# A nanobody interface on the ribonuclease VapC

VapC is a bacterial ribonuclease, the toxin of a toxin–antitoxin pair. The site considered here is formed by helices and their adjoining loops, and it mixes hydrophobic side chains, exposed backbone and charges of both signs.

Target sequence: MVRALFDTNILIDYLSGILQAKKELAHYEYRAISTITWMEVMVGAQPDDEAAIRGWLASFDVLELDSQIADRAVAIRRTKKLRLPDAIVRATAQVHSLLLVSRNTKDFSADEPGIRVPYKV

Starting nanobody: QVQLVESGGGLVQPGGRLRLSCAASGFDFDKYLMQWYRQSPGTERELVAAIYADGDTADYGDSVKGRFTISRDNAKTTVYLEMNSLKPEDTATYYCSARGPKDSYWGRGTQVTVSS

A model of the two together, with the target as the first chain:
Amino acid sequence: MVRALFDTNILIDYLSGILQAKKELAHYEYRAISTITWMEVMVGAQPDDEAAIRGWLASFDVLELDSQIADRAVAIRRTKKLRLPDAIVRATAQVHSLLLVSRNTKDFSADEPGIRVPYKV
Amino acid sequence: QVQLVESGGGLVQPGGRLRLSCAASGFDFDKYLMQWYRQSPGTERELVAAIYADGDTADYGDSVKGRFTISRDNAKTTVYLEMNSLKPEDTATYYCSARGPKDSYWGRGTQVTVSS
């Protein structure tokens, strides 16, 4: 059973009605997001949508930024050209042994272990 | 000018049925996810049903599965909600919503009241 952590762009695609995102999310019984992703989705929510989006986000396991993830994110930031929010997302997936699902090919290579780029839009 | 105009609401007895319509204009309807939301006073707005642009893929809220059916007619640029086996808990204002890659739109809502 593959356990996955989703980057913000997958969630935004779903909320924007992109069918490939719906299909991708449906492949996983366990679905997680980082606190960074939760925040990024909520910042973009319009007032009329906020309660529904918050309820939908509750269906994910929202993984907190703890000291172990922070240390890992620092290490990632130092060795790779990732902005700190992306480094935290990657660290969250690594610390929790989750497949990172993202469309961000600029920062996350599908050639790296533990990264999945499921579709292009 | 984008418009979403809901109709078909009303007063109905428990166990009854209604069909809601949402007539859409002013945008490329065929590319949008169409949704129905509802809200009762004192509660948060909740997703009732969604139908994707393909016209075949639909999602439903847990409380309405098996009782409600969403559909769309791209030629008439209209989305429908067939509501069966209505319960007092279904009493709410029902809102049509359209969601696209860059934007989203909301209708003004139509009232559904389920009461003896």

Residues are numbered sequentially along each chain, not by an antibody scheme. All structures and outcomes are model-based predictions, untested by experiment. Each round mutates the best design so far, called the parent sequence, and is compared with it.

At the outset, the nanobody's Leu33 rests on the target's Gly17, its Tyr52 and Thr57 lie against Leu19 and Lys22, and its Asp59 pairs with Lys22. Its Arg99 and Trp106 engage the target's Asp49.

## CDR2 beside Leu19 and Lys22

The first mutation is D54H, and predicted binding is weakened relative to the parent sequence. Asp54, in CDR2, only grazes the target's Leu19, yet with histidine the complex has no reliable placement. So marginal a contact does not explain the loss.

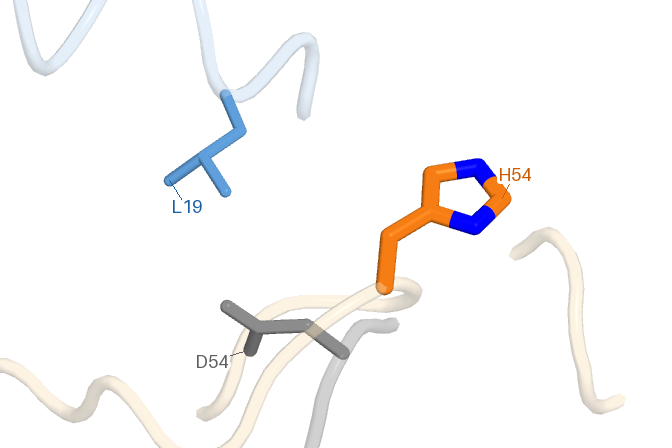
D54H on the parent's pose near the target's Leu19, with the old side chain gray, the new one orange and target residues blue. The close-ups each come from a single predicted structure, whose polar contacts are dashed; the text counts only contacts that most of the models share.

With D59N, also in CDR2, modelled binding gets worse. Asp59 forms a salt bridge with the target's Lys22, whereas the asparagine variant finds no dependable pose. Asparagine keeps the size but removes the charge, which suggests that the ion pair matters.

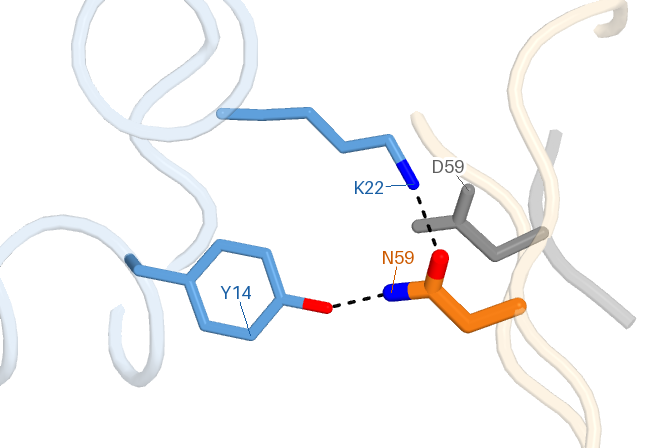
D59N with the target's Tyr14 and Lys22.

## CDR3 and the neighbouring loops

Against the parent sequence, P101F is predicted to be the stronger binder. Pro101, in CDR3, merely brushes the target's Ser16, but phenylalanine packs against Ile12, Leu15, Ser16, Gly44, Ala45 and Ile53. The ring appears to fill a largely hydrophobic pocket beyond proline's reach. The pose shifts, bringing the nanobody's Asp54 onto Leu19 and taking its Trp106 off Asp48. P101F is carried forward.

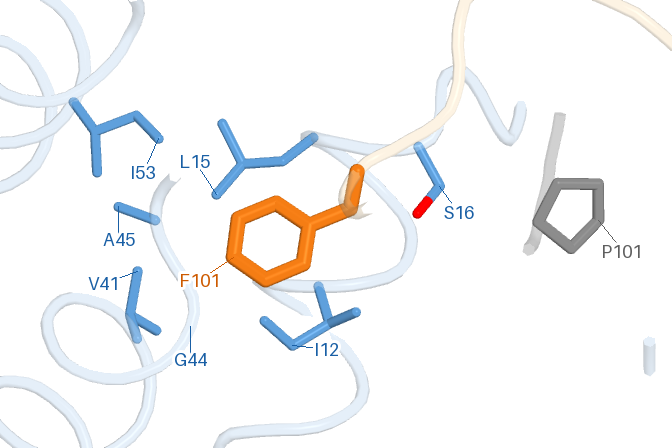
P101F, with the old binder laid onto the new pose, among the target's Ile12, Leu15, Ser16, Val41, Gly44, Ala45 and Ile53.

In silico, D59F looks like a large step down. The CDR2 salt bridge to the target's Lys22 is again removed, and no convincing complex remains. Both replacements lack the negative charge, and phenylalanine may add an awkward bulk.

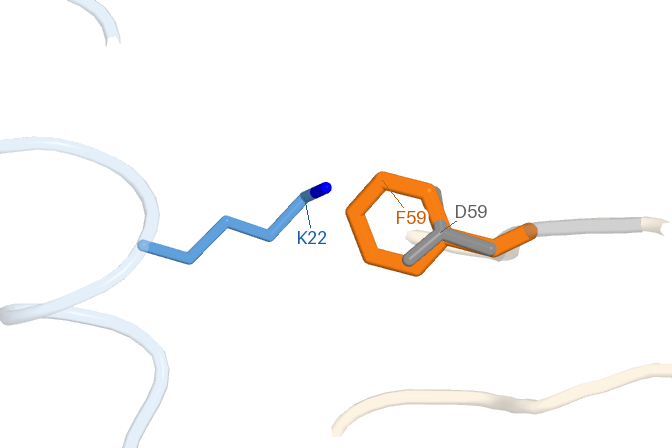
D59F on the parent's pose beside the target's Lys22.

The predicted outcome of G100Q is a loss. Glutamine, like the glycine it replaces in CDR3, scarcely reaches the target's Leu15 and Ser16. The backbone of the nanobody's Phe101 even gains a hydrogen bond to Ser16, so the contacts leave this result unexplained.

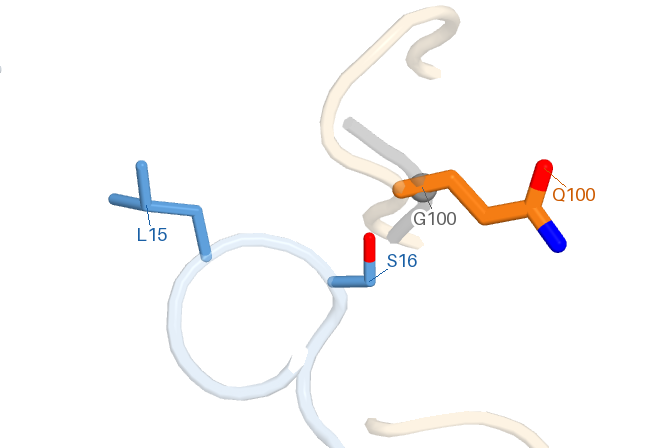
G100Q with the target's Leu15 and Ser16.

G100S leaves computed binding about unchanged. Serine settles against the target's Ser16, which glycine only skims, and the same Phe101 backbone hydrogen bond appears. A small polar side chain seems to fit without paying a dividend, and the parent sequence is retained.

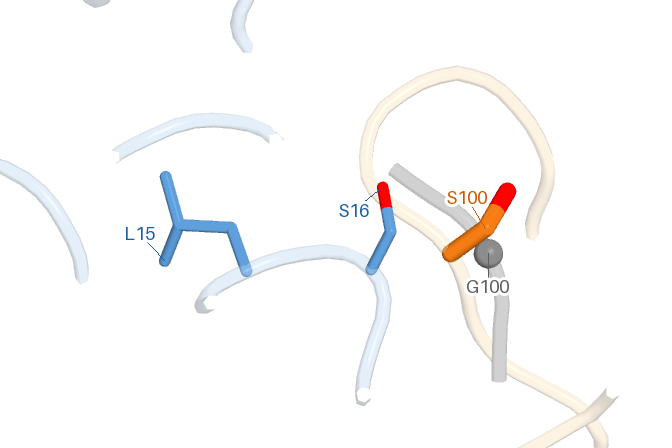
G100S with the target's Leu15 and Ser16.

When it comes to F101V, predicted binding gets far worse. The CDR3 ring's packing against the target's Ile12, Leu15, Ile53 and their neighbours gives way to an uncertain pose. Valine is hydrophobic but short, so the pocket probably requires reach as well as apolar character.

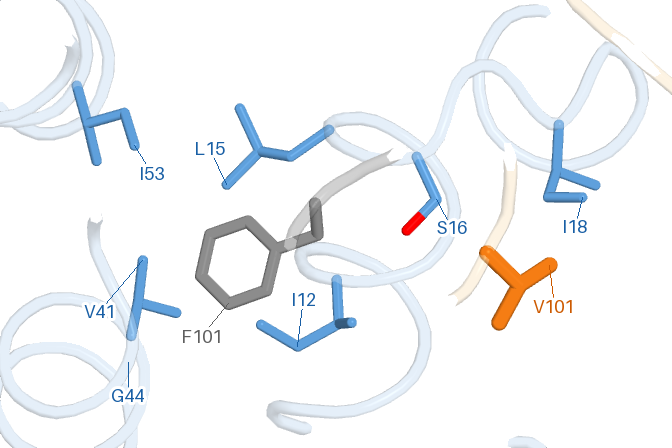
F101V on the parent's pose among the target's Ile12, Leu15, Ser16, Ile18, Val41, Gly44 and Ile53.

The L33F variant is probably a much weaker binder than the parent sequence. Leu33, in CDR1, packs on the target's Gly17, and with phenylalanine the nanobody cannot be placed reliably. A glycine presents essentially bare backbone, which may leave little room for a rigid ring.

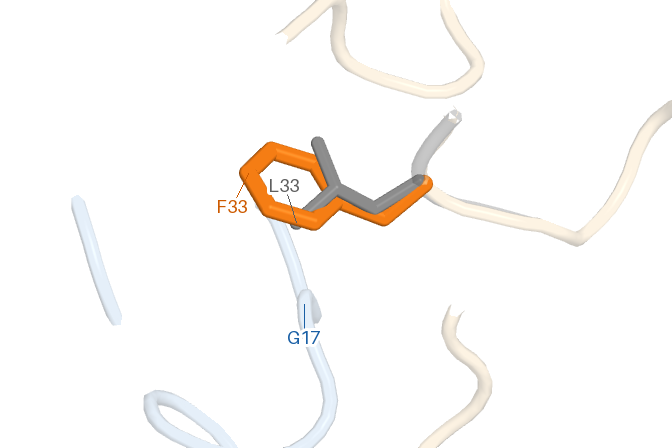
L33F on the parent's pose at the target's Gly17.

Modelled in turn, T57D looks like a severe downgrade. Thr57, in CDR2, lies against the target's Leu19 and Lys22, and aspartate yields no credible arrangement. An acid might seem suited to a nearby lysine, but the cost of stripping water from a carboxylate beside leucine may outweigh that attraction.

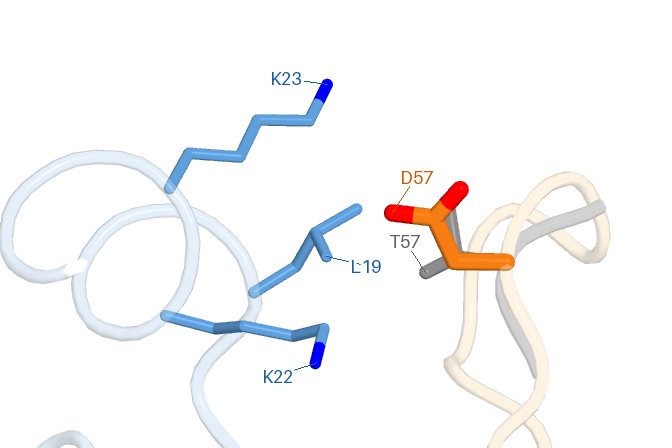
T57D on the parent's pose with the target's Leu19, Lys22 and Lys23.

For K102P, the predicted outcome is an improvement. Lys102, in CDR3, just reaches the target's Gln46, while proline lightly touches Gly44, Gln46 and Asp49. The nanobody's Arg99 loses its salt bridge to Asp49, so the contacts do not account for the gain. Proline restricts the backbone and may steady the loop that presents Phe101. K102P joins the parent sequence.

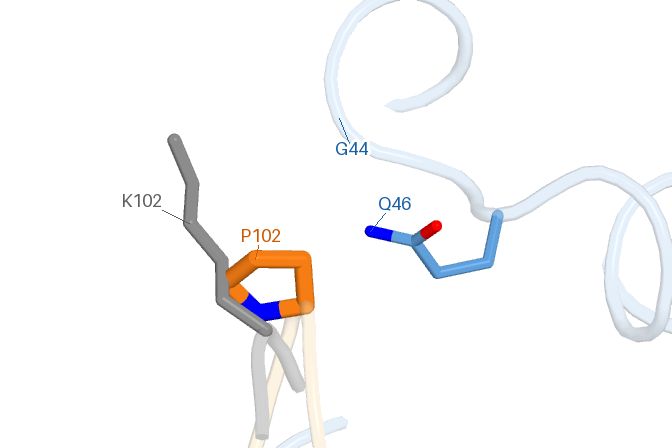
K102P with the target's Gly44 and Gln46.

## The surface from Tyr14 to Lys22

L33R with A53T weakens predicted binding relative to the parent sequence. In CDR1, arginine keeps leucine's contact with the target's Gly17, packs on Tyr14 and hydrogen-bonds to the Tyr14 backbone. Position 53, in CDR2, has no steady contact before or after.

Elsewhere, the nanobody's Tyr37 meets Ala52, its Thr57 packs on Lys22, and its Arg99 trades a hydrogen bond to the Leu15 backbone for the Asp49 salt bridge. Its Tyr52 leaves Gly17 and its Asp54 leaves Leu19. Neither mutation can be blamed individually, and both are dropped.

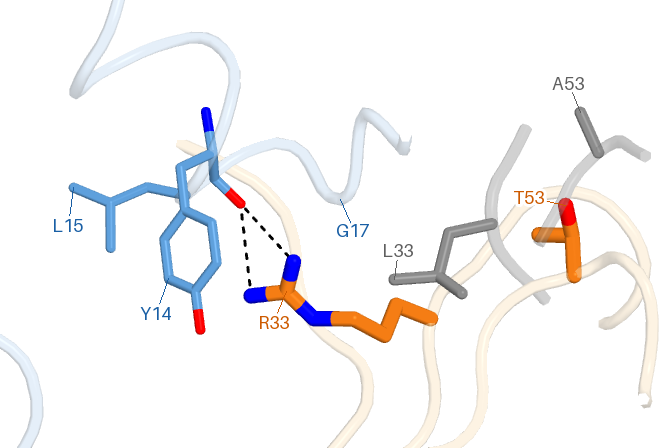
L33R and A53T with the target's Tyr14, Leu15 and Gly17.

With Y52V and D56S together in CDR2, modelled binding gets much worse. Tyr52 spans the target's Gly17, Leu19 and Lys22, whereas Asp56 makes no lasting contact. The variant has no trustworthy pose. Loss of the ring is the likelier cause, although this pair cannot establish it.

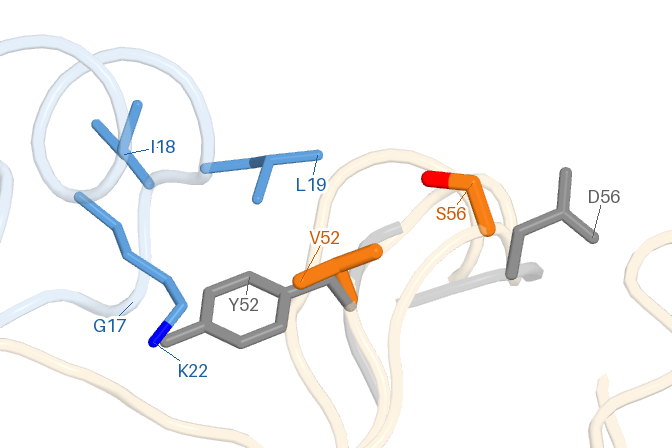
Y52V and D56S on the parent's pose with the target's Gly17, Ile18, Leu19 and Lys22.

Y52V alone is also predicted to be a far weaker binder. Its pose is equally unresolved, so this mutation suffices for the damage. Valine presumably cannot replace the broad surface that tyrosine lays across the target's Gly17, Leu19 and Lys22.

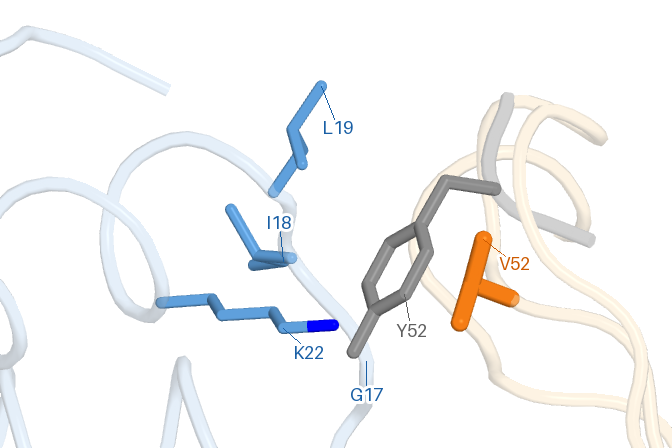
Y52V with the target's Gly17, Ile18, Leu19 and Lys22.

In silico, L33F with R99L looks like a major setback. In the parent sequence, Leu33 sits on the target's Gly17, while Arg99, in CDR3, hydrogen-bonds to the Leu15 backbone and packs on Ser16. No well-defined complex survives. Leucine cannot donate that hydrogen bond, but L33F is already damaging alone, so the cost of R99L is unknown.

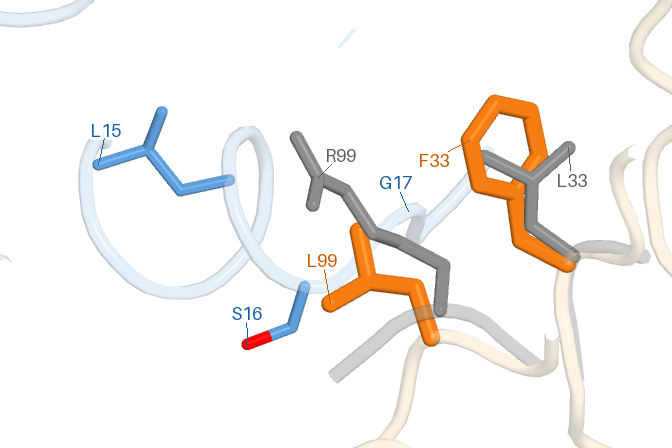
L33F and R99L on the parent's pose with the target's Leu15, Ser16 and Gly17.

The computed outcome of L33R with G100N is an improvement. Arg33 exchanges leucine's contact on the target's Gly17 for packing on Tyr14 and a hydrogen bond to its backbone. Asn100, like glycine, only skirts Leu15 and Ser16. The nanobody's Tyr37 gains Ala52, its Thr57 gains Lys22, and its Arg99 regains Asp49 while losing the bond to Leu15. Its Asp54 no longer packs on Leu19, nor its Phe101 on Ser16.

Much of this also occurs with L33R and A53T, which have the opposite outcome, so arginine's new contacts cannot be the whole explanation. One difference is that the nanobody's Tyr52 stays on Gly17 here. L33R and G100N are carried forward as a pair.

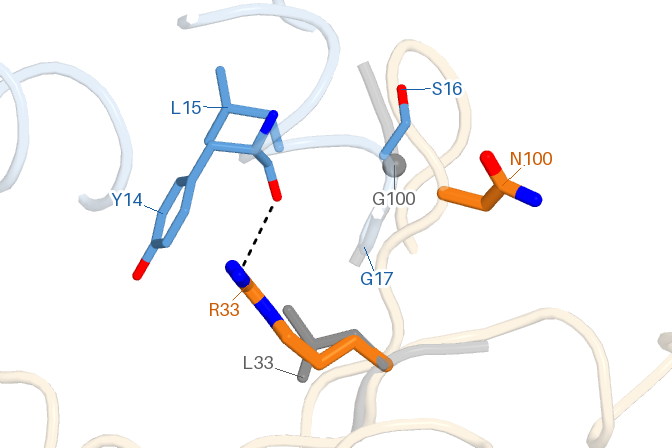
L33R and G100N, with the old binder laid onto the new pose, beside the target's Tyr14, Leu15, Ser16 and Gly17.

Y52V with T57N greatly weakens predicted binding. Both original CDR2 residues lie against the target's Leu19 and Lys22, with Tyr52 also covering Gly17, and the variant has no settled pose. The result matches every earlier removal of this tyrosine.

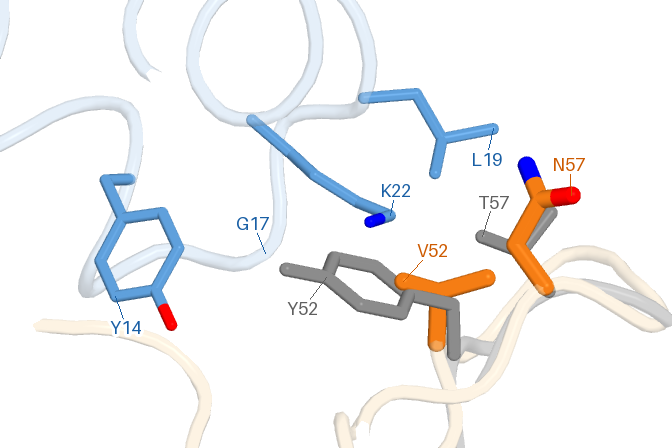
Y52V and T57N on the parent's pose with the target's Tyr14, Gly17, Leu19 and Lys22.

With T57N alone, modelled binding stays about where it was. Asparagine keeps threonine's packing on the target's Leu19 but gives up Lys22. This points to Y52V as the cause of the preceding loss, and suggests that aspartate's drawback here is charge rather than size. The parent sequence keeps Thr57.

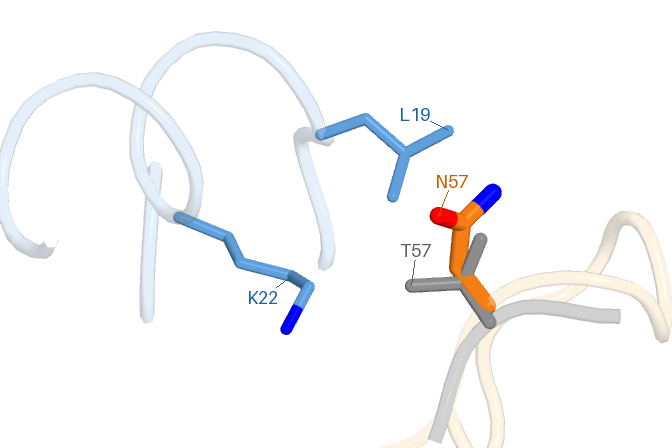
T57N with the target's Leu19 and Lys22.

The R33H variant is expected to bind far more weakly than the parent sequence. Arg33 packs on the target's Tyr14 and bonds to its backbone, while histidine leaves the pose in doubt. Histidine may be too short for that bond and, like phenylalanine, too rigid for a CDR1 position that accommodates leucine and arginine.

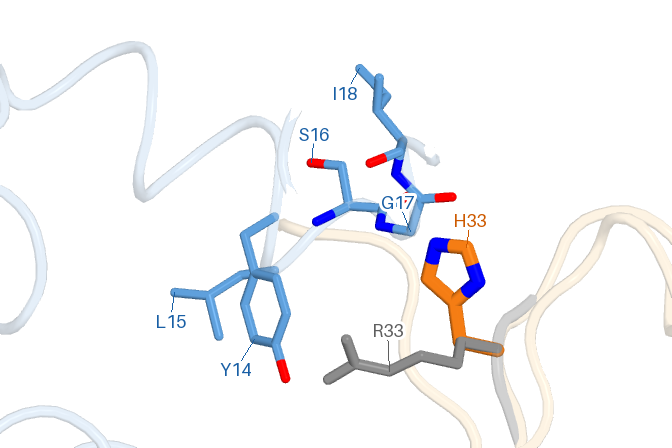
R33H on the parent's pose with the target's Tyr14, Leu15, Ser16, Gly17 and Ile18.

In silico, A53T looks roughly neutral and is not adopted. Neither alanine nor threonine at this CDR2 position holds a contact with the target. Its neutrality here makes it hard to blame for the earlier loss alongside L33R, although the backgrounds differ.

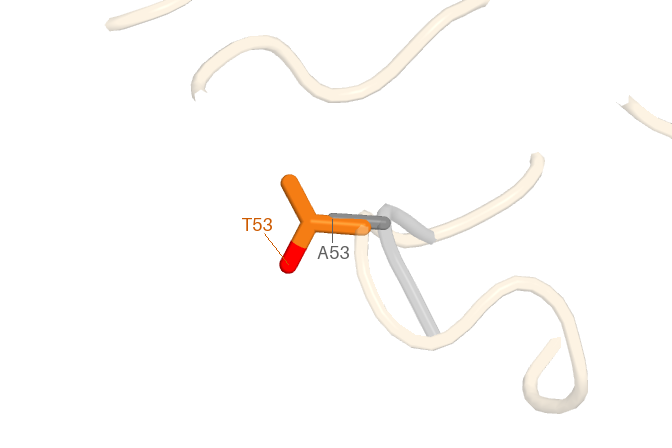
A53T, with no target residue close enough to be drawn.

## The interface as a whole

The best design carries L33R, G100N, P101F and K102P. It is predicted to bind far better than the starting nanobody, with a confidently modelled interface.

Final nanobody: QVQLVESGGGLVQPGGRLRLSCAASGFDFDKYRMQWYRQSPGTERELVAAIYADGDTADYGDSVKGRFTISRDNAKTTVYLEMNSLKPEDTATYYCSARNFPDSYWGRGTQVTVSS

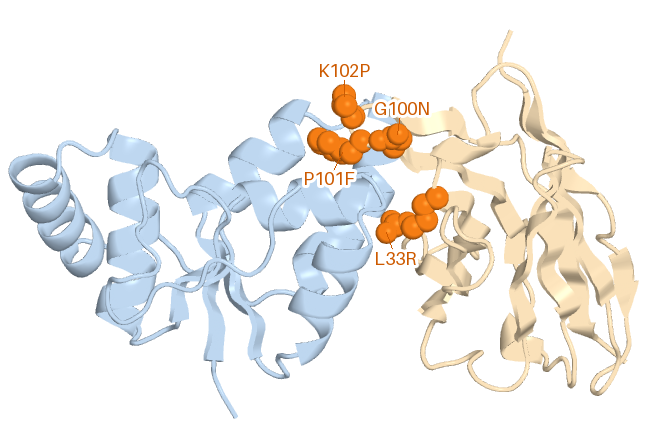
The final complex, with the target pale blue, the binder pale orange and side chains that differ from the start as orange spheres.

The predictions favor a large hydrophobic ring at nanobody position 101, filling the target's pocket between Ile12, Leu15, Gly44, Ala45 and Ile53, with proline beside it at 102. They also favor the nanobody's Tyr52 across Gly17, Leu19 and Lys22, an acid at 59 to pair with Lys22, and a modest uncharged residue at 57. Arginine at 33 reaches the target's Tyr14 backbone, but its benefit is seen only together with Asn100.

The nanobody's Arg99, Ser104 and Trp106 provide polar contacts to the target's Gln46, Asp48 and Asp49 region, and its Tyr37 packs on Ala52, though none of these is tested alone. On the nanobody, the predictions argue against shrinking 52 or 101 to valine, placing a ring at 33, neutralizing 59, or introducing aspartate at 57, histidine at 54 or glutamine at 100.